# Mutational analysis of a nanobody designed against an Archaeoglobus protein

The target was the cysteine-rich small domain-containing protein from Archaeoglobus.

Target sequence: MNPRERALVDLFAAMEGLAGPAFECTYYPCHFDGQDCSICYCPFYPCLLYRLGGEIIVSSDGRYVWSCRNCHWIHEKENVEEVLAYFSAFPRQLLVEADWSFFTKSLQEILFGEEIGFENGRAYDLTPANIQGFECEPLAEGEFLDVTIENFSITSVKRLSNPEEAEGVIIPEKSGRNLIGYLDGFVKCRF

Starting nanobody (VHH), numbered sequentially along the chain: QVQLQESGGGLVQPGGSLRLSCAASGFLSSFLLVSWVRQAPGEGREWVSSIAGSSDSTYYDDSVKGRFTIARDNVKNTLYLLMDSLKSDDTAVYYCTTKSYRGRRGSPSDVWGQGTQVTVSS

Structure prediction before any mutation:
Amino acid sequence: MNPRERALVDLFAAMEGLAGPAFECTYYPCHFDGQDCSICYCPFYPCLLYRLGGEIIVSSDGRYVWSCRNCHWIHEKENVEEVLAYFSAFPRQLLVEADWSFFTKSLQEILFGEEIGFENGRAYDLTPANIQGFECEPLAEGEFLDVTIENFSITSVKRLSNPEEAEGVIIPEKSGRNLIGYLDGFVKCRF
Amino acid sequence: QVQLQESGGGLVQPGGSLRLSCAASGFLSSFLLVSWVRQAPGEGREWVSSIAGSSDSTYYDDSVKGRFTIARDNVKNTLYLLMDSLKSDDTAVYYCTTKSYRGRRGSPSDVWGQGTQVTVSS
Repeated sequence: MNPRERALVDLFAAMEGLAGPAFECTYYPCHFDGQDCSICYCPFYPCLLYRLGGEIIVSSDGRYVWSCRNCHWIHEKENVEEVLAYFSAFPRQLLVEADWSFFTKSLQEILFGEEIGFENGRAYDLTPANIQGFECEPLAEGEFLDVTIENFSITSVKRLSNPEEAEGVIIPEKSGRNLIGYLDGFVKCRF
Repeated sequence: QVQLQESGGGLVQPGGSLRLSCAASGFLSSFLLVSWVRQAPGEGREWVSSIAGSSDSTYYDDSVKGRFTIARDNVKNTLYLLMDSLKSDDTAVYYCTTKSYRGRRGSPSDVWGQGTQVTVSS
């Protein structure tokens, strides 16, 4: 079973009831003691959100991989419950067929929902002006990565020399700056 | 608030076709999904088809796949359902709905139209 298929199995099983800590799992606790293990494989993978604890790493064979080792978010009981409530409103066949863009937009809606005006449908309602604690800075050459996702996997990561030429999702290079900005179905952090 | 109004229903023979329309007072592309749902007398609501708000991705229930086509006109802000090869089992009131999420309130906020009747009979 590939990782994406496992993520859907975990999501559907969790909809029948939370598993709580899986003390019998050989890898428990793979994130933190007391974690909820209902969603072992994340339905939002690769979410590309550094603020949740993820990061791009380079594997020993030189491939780019999104690492969630330090993400606690999807293993906190209250967050799992909110994710399950969100997806319970959708037909399971839709969730099986949906692409990465759907799940990424779903994650944004869960995180930034009505409190920032998302349901009014304006893309800029997801901008830093509507999100406390976030700032948007002008794009600068070489400070961002252009990340291409195919079938829920990173297939390319390129340093961005012109952000208007991005083919995938723009994320900040990990340099200590906080920025939310996406291309191709996400809000760009520029006005 | 977005408001939705369906039209295009009617009486049709088996094998016939209909096009349903859903006029919206706001931007349909701003919602995660915009959907058609139907309800036959005495039955629960049944999902028919959805289109993603910001993309052209379309999704169909297996019972209508290959026969129905969902489309969105972002200029007219109108959702369509083209129904071909209609069967008696397709008889229902068809609703247009948008799906959004209200954060920590724990339940989705839905907007529904009033519905349009589709009747397939010989």

All structures were predicted, and each effect reflects a computed assessment of the interface rather than a measurement.

## 1. Ala52→Leu

With Ala52→Leu in the binder's CDR2, predicted affinity was much higher. The starting nanobody could not be placed reliably on the target, whereas the variant docked with Leu52 against target Phe102. The longer aliphatic side chain probably reached an aromatic surface that a methyl group could not cover. This variant became the running best.

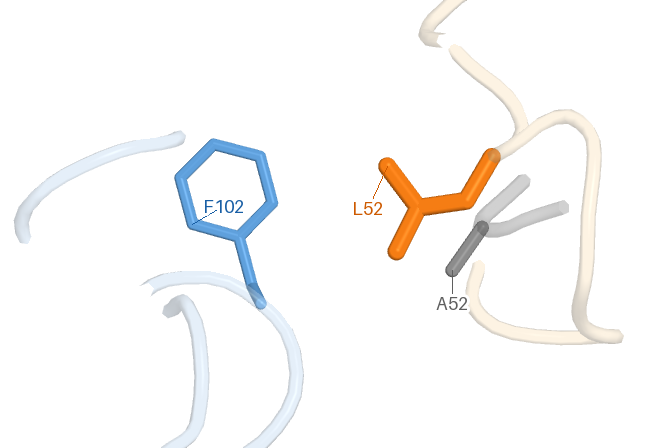
Ala52→Leu beside target Phe102, with the old side chain in gray, the new one in orange and the target in blue. In every panel, a dashed line is a polar contact in that particular model; the text follows the consensus of the predictions, so the two can differ.

## 2. Tyr59→Leu and Pro108→Leu

Combining Tyr59→Leu in CDR2 with Pro108→Leu in CDR3 made the modelled interaction much weaker. Tyr59 had rested on target Leu94, Glu97 and Ala98, and Pro108 on target Ala85; afterwards, no dependable binding mode remained. Leucine offers neither tyrosine's broad ring nor proline's backbone constraint, so either mutation could have been responsible. Neither was kept.

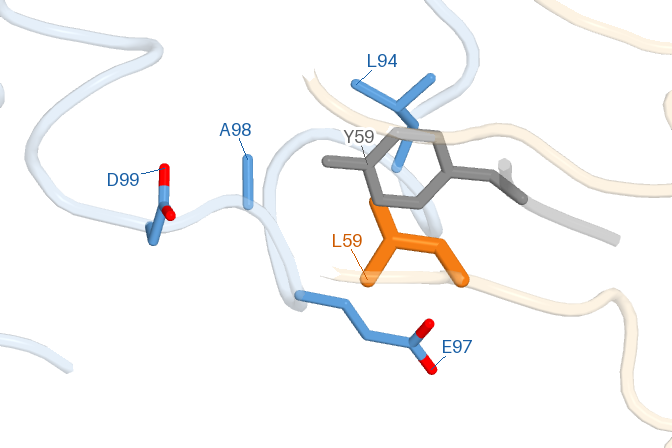
Tyr59→Leu with target Leu94, Glu97, Ala98 and Asp99.

## 3. Leu52→Gly and Gly103→Ser

Leu52→Gly in CDR2 and Gly103→Ser in CDR3 were together predicted to impair binding severely. The nanobody's placement became uncertain. Glycine removed the side chain that had covered target Phe102, a likely cause given that alanine had also been inadequate there. Gly103 had only grazed target Glu82 and Gly113, although its replacement may have contributed. Both mutations were discarded.

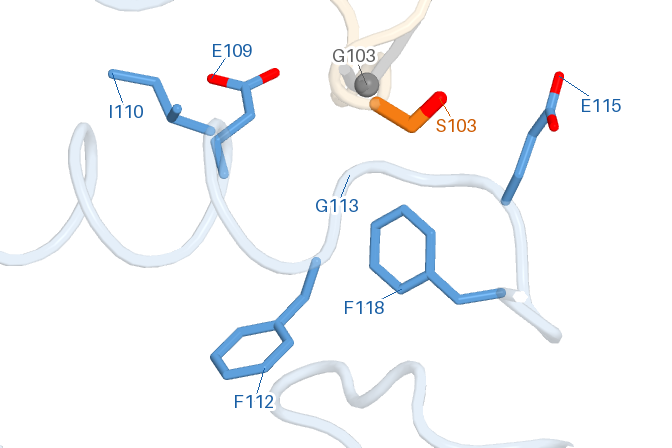
Gly103→Ser with target Glu109, Ile110, Phe112, Gly113, Glu115 and Phe118.

## 4. Arg102→Ser

The CDR3 mutation Arg102→Ser was predicted to improve binding. Neither arginine nor serine made a persistent contact with the target, so direct interactions did not explain the gain. A small, neutral residue may have suited the loop's conformation better. Ser102 joined Leu52 in the running best.

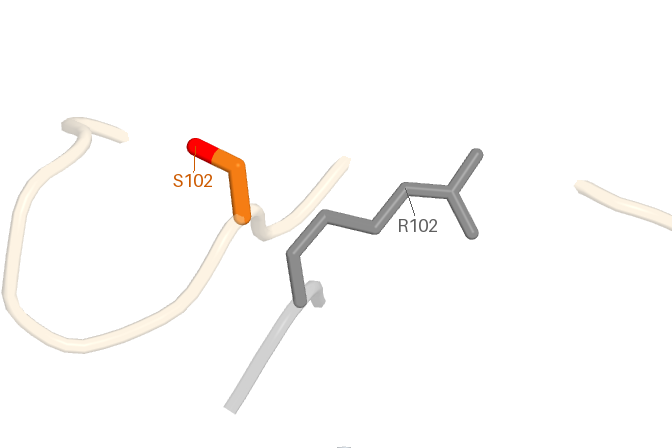
Arg102→Ser, with no target residue near enough to be shown.

## 5. Leu33→Gly

Predicted affinity was far lower after Leu33→Gly in CDR1. Leu33 had lain against target Phe90, and the variant had no well-defined bound position. Removing the side chain probably cost hydrophobic packing, and glycine may also have loosened the backbone. Leu33 was retained.

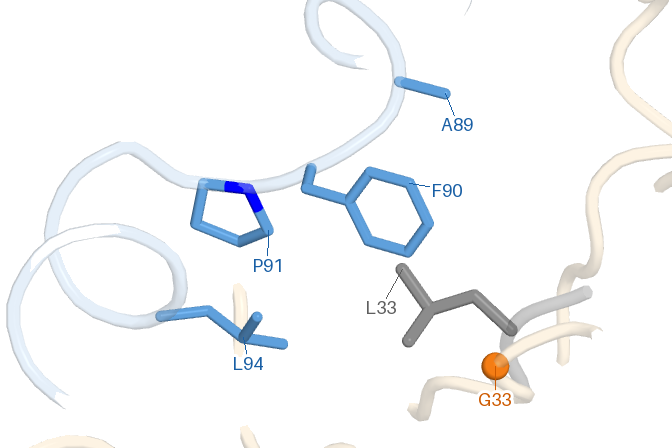
Leu33→Gly with target Ala89, Phe90, Pro91 and Leu94.

## 6. Leu32→Phe and Gly103→His

The modelled interaction became much weaker with Leu32→Phe in CDR1 and Gly103→His in CDR3. Phe32 kept leucine's contact with target Phe90 and also reached Phe102, while binder position 103 exchanged a marginal contact with target Glu82 for one with Gly113. The nanobody shifted, bringing its Leu33 and Trp47 onto target Leu94.

The added contacts thus did not signal a better interface. One or both bulkier residues may have displaced the binder from a more favorable orientation, and the pair was dropped.

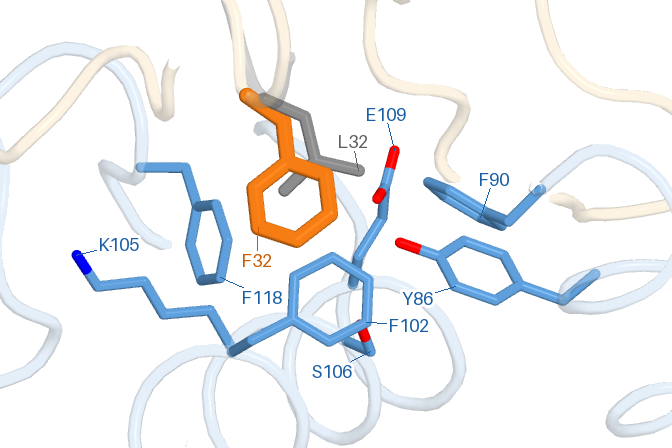
Leu32→Phe, with the earlier binder superimposed on the new pose, near target residues including Tyr86, Phe90 and Phe102.

## 7. Leu32→Pro

Leu32→Pro in CDR1 was predicted to impair binding greatly. Leucine had packed against target Phe90, whereas the proline variant could not be docked with confidence. Proline has a shorter reach and restricts the backbone, either of which could have disturbed this contact. The running best kept Leu32.

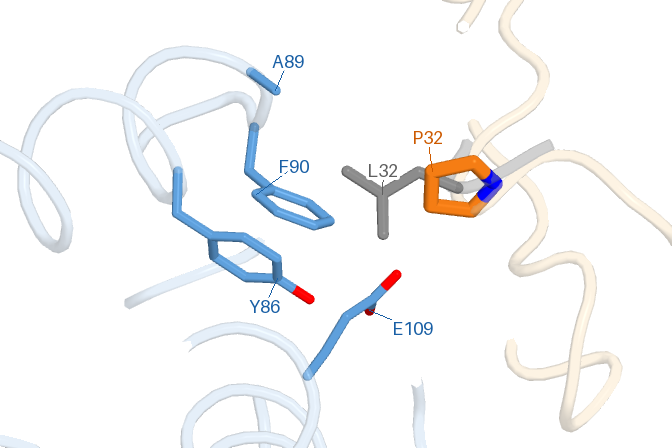
Leu32→Pro superimposed on the earlier pose, with target Tyr86, Ala89, Phe90 and Glu109.

## 8. Arg104→Tyr

Introducing Arg104→Tyr into CDR3 lowered predicted affinity sharply. Arg104 had only brushed target Glu82, yet no reliable complex emerged with tyrosine. So slight a contact did not readily explain the loss, although a positive charge may have been useful near this acidic part of the target. Arginine was retained.

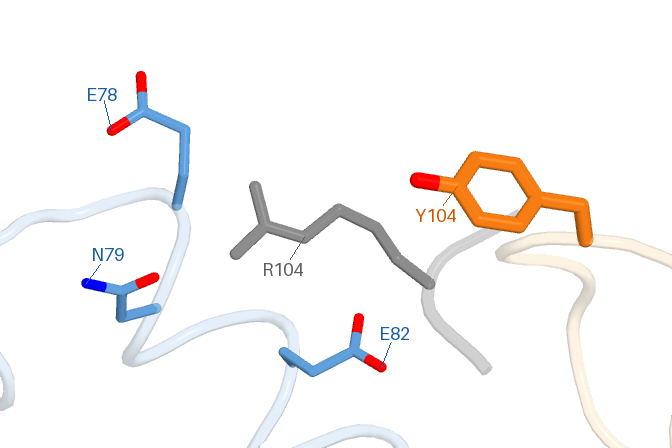
Arg104→Tyr superimposed on the earlier pose, with target Glu78, Asn79 and Glu82.

## 9. Ser109→Gly and Asp110→Phe

The adjacent CDR3 mutations Ser109→Gly and Asp110→Phe gave a much weaker modelled interaction. Neither original residue had touched the target consistently, but the variant lacked a credible docking position. The effect may have been indirect, with added flexibility or the exchange of a carboxylate for an aromatic ring reshaping the loop. Neither mutation was carried forward.

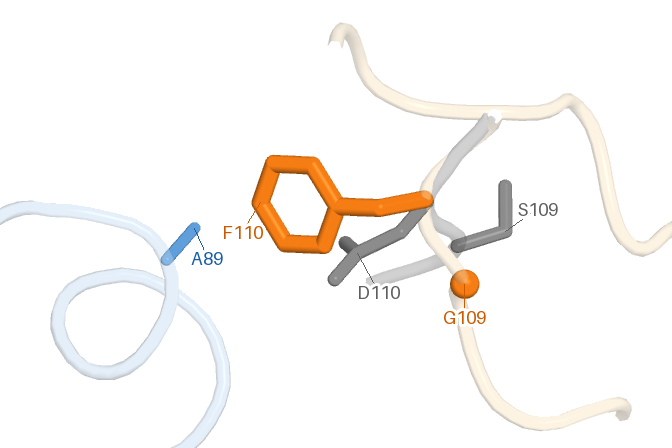
Ser109→Gly and Asp110→Phe superimposed on the earlier pose, with target Ala89.

## 10. Tyr59→His

With Tyr59→His in CDR2, predicted affinity was much lower. Histidine still lay against target Glu97 and formed a hydrogen bond to it, but lost tyrosine's contacts with Leu94 and Ala98. Elsewhere, binder Leu52 reached target Leu94, and binder Asp62 no longer sat close to the similarly charged Glu97.

These apparent benefits did not compensate, suggesting that broad coverage by the larger ring mattered more than an extra polar bond. Tyr59 stayed.

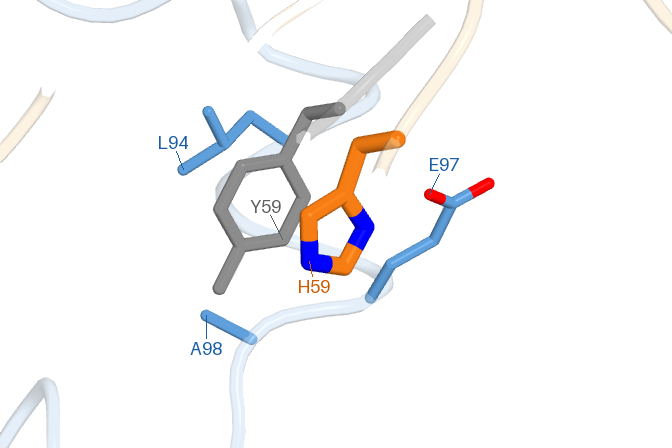
Tyr59→His with target Leu94, Glu97 and Ala98.

## 11. Tyr59→Asn and Tyr101→Arg

Pairing Tyr59→Asn in CDR2 with Tyr101→Arg in CDR3 was predicted to impair binding severely. Tyr59 had covered target Leu94, Glu97 and Ala98, while Tyr101 had hydrogen-bonded to target Glu82 and leaned on Tyr86. Without them, the bound arrangement was uncertain. Lost aromatic packing was a plausible cause, but the two contributions could not be separated. Both tyrosines were kept.

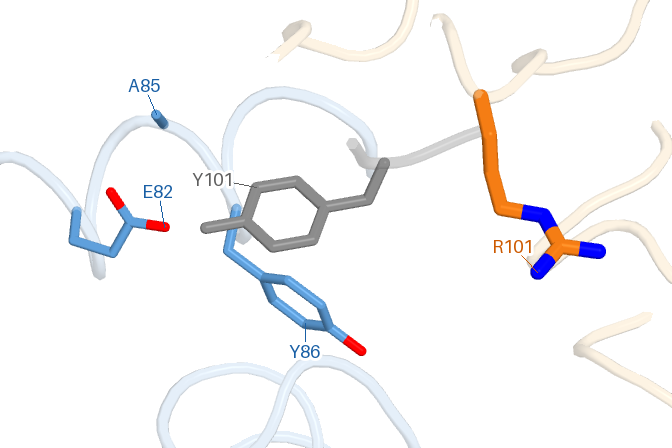
Tyr101→Arg superimposed on the earlier pose, with target Glu82, Ala85 and Tyr86.

## 12. Arg105→Gly and Pro108→Ile

The modelled interaction became stronger with Arg105→Gly and Pro108→Ile, both in CDR3. Arg105 had made no lasting target contact, whereas Gly105 formed a backbone hydrogen bond to target Glu82. Ile108 sat against target Ala89, as proline had. A freer backbone or a better nonpolar fit may have helped, but neither mutation could be credited alone. Both entered the running best.

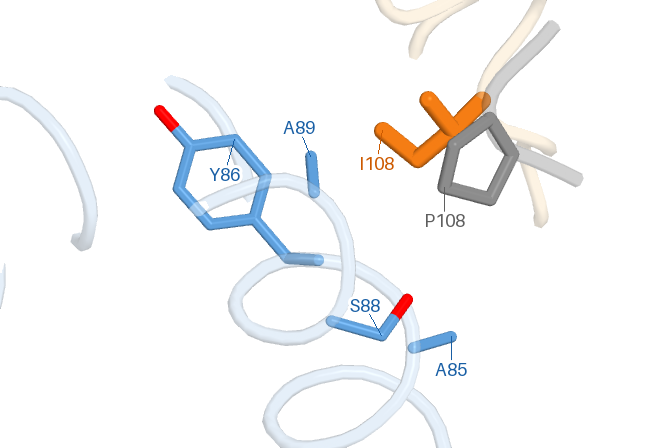
Pro108→Ile with target Ala85, Tyr86, Ser88 and Ala89.

## 13. Ser107→Glu

Ser107→Glu in CDR3 left predicted affinity essentially unchanged. Neither residue engaged the target steadily, consistent with an exposed position that could accommodate a longer, charged side chain. The running best retained Ser107.

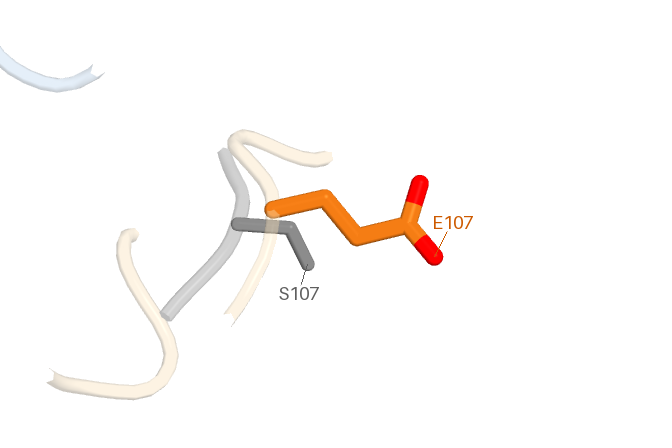
Ser107→Glu, with no target residue within drawing distance.

## 14. Leu33→Arg and Gly105→Ser

For the variant carrying Leu33→Arg in CDR1 and Gly105→Ser in CDR3, predicted affinity was far lower. Leu33 had contacted target Phe90 and the Gly105 backbone had bonded to target Glu82, but the variant could not be positioned reliably. A charge facing a nonpolar patch was the likelier problem, given the earlier sensitivity of position 33, although an effect of serine was not excluded. Both mutations were rejected.

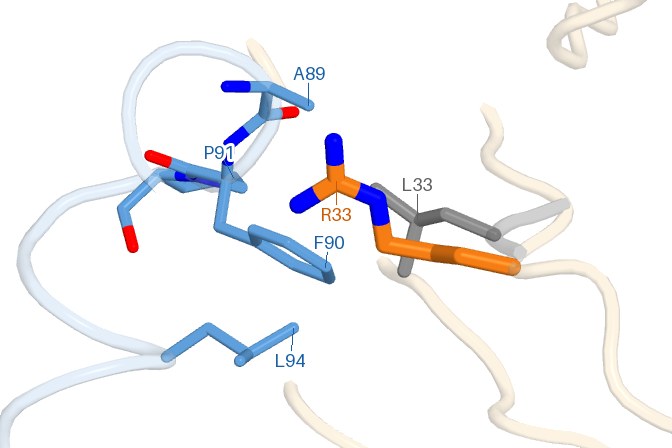
Leu33→Arg superimposed on the earlier pose, with target Ala89, Phe90, Pro91 and Leu94.

## 15. Gly105→His

The modelled interaction was about as strong after Gly105→His in CDR3 as before. The backbone hydrogen bond to target Glu82 gave way to a glancing contact with the same residue. This tolerance suggested that neither glycine nor its hydrogen bond was essential. Gly105 remained in the running best.

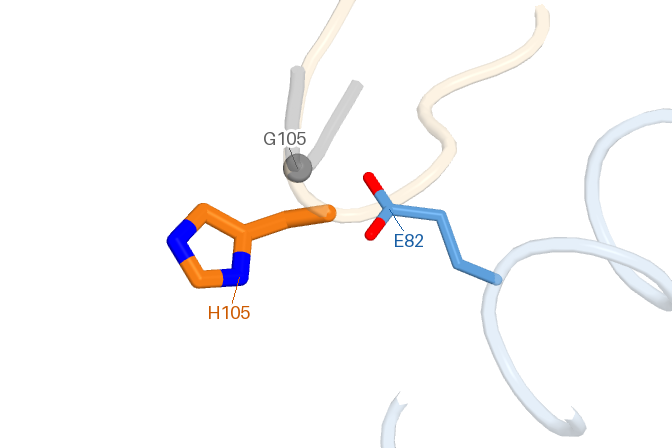
Gly105→His with target Glu82.

## 16. Ser54→Gly

Ser54→Gly in CDR2 was predicted to impair binding greatly. A faint contact between Ser54 and target Lys105 disappeared, and binder Trp47 gained one with target Leu94. These small differences did not account for the size of the loss; glycine may have made the loop bearing Leu52 too flexible. Serine was kept.

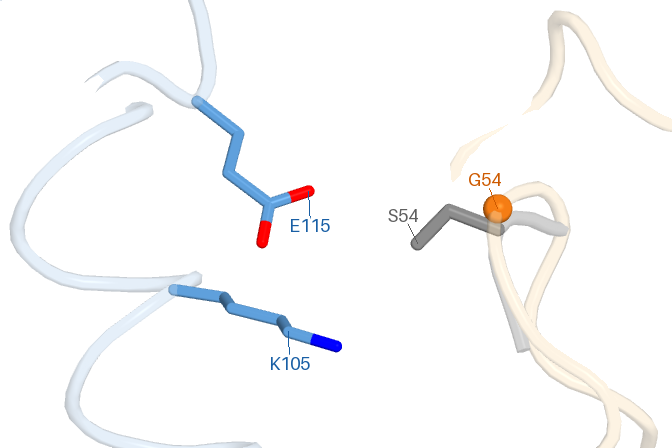
Ser54→Gly with target Lys105 and Glu115.

## Final design and target preferences

The best design overall was variant 12, which carried Ala52→Leu, Arg102→Ser, Arg105→Gly and Pro108→Ile. Its interface was confidently modelled, and its predicted affinity was much higher than that of the starting nanobody.

Final sequence: QVQLQESGGGLVQPGGSLRLSCAASGFLSSFLLVSWVRQAPGEGREWVSSILGSSDSTYYDDSVKGRFTIARDNVKNTLYLLMDSLKSDDTAVYYCTTKSYSGRGGSISDVWGQGTQVTVSS

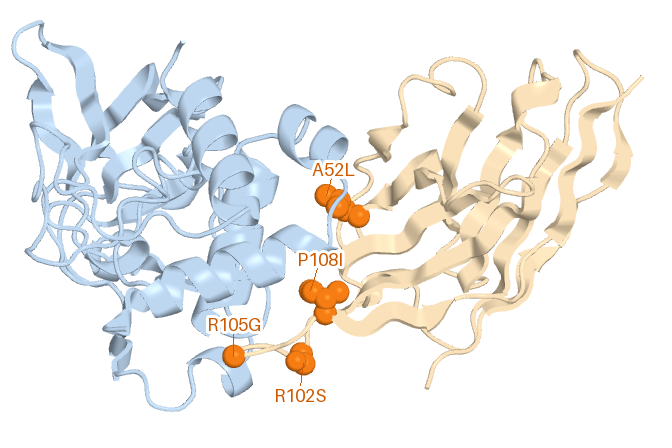
The final complex, with the target in pale blue, the binder in pale orange and the side chains that differ from the start as orange spheres.

The predictions favored aliphatic side chains against the target's aromatic residues: binder Leu52 on Phe102, Leu33 on Phe90, and Leu32 on Tyr86 and Phe90. They also favored a broad ring at binder position 59, where tyrosine spanned target Leu94, Glu97 and Ala98. In CDR3, Tyr101 combined packing on target Tyr86 with a hydrogen bond to Glu82, although it was never mutated alone. Binder Lys99 and Ile108 covered target Ala89.

The framework supplied further modelled contacts whose importance went untested. Trp47 lay against target Pro91 and Gln93, Asp62 and the Tyr60 backbone hydrogen-bonded to target Gln93, and Lys65 formed a salt bridge with target Glu97.

On the binder, the predictions argued against shrinking Leu33 or Leu52, placing proline at position 32, or trading the packing of Tyr59 for a hydrogen bond. Positions 105 and 107 tolerated larger polar residues, and serine was preferred to arginine at 102. Sparse contact did not always make a residue dispensable, however: the predictions favored keeping the small polar Ser54 and the positively charged Arg104 alongside the hydrophobic center of the interface.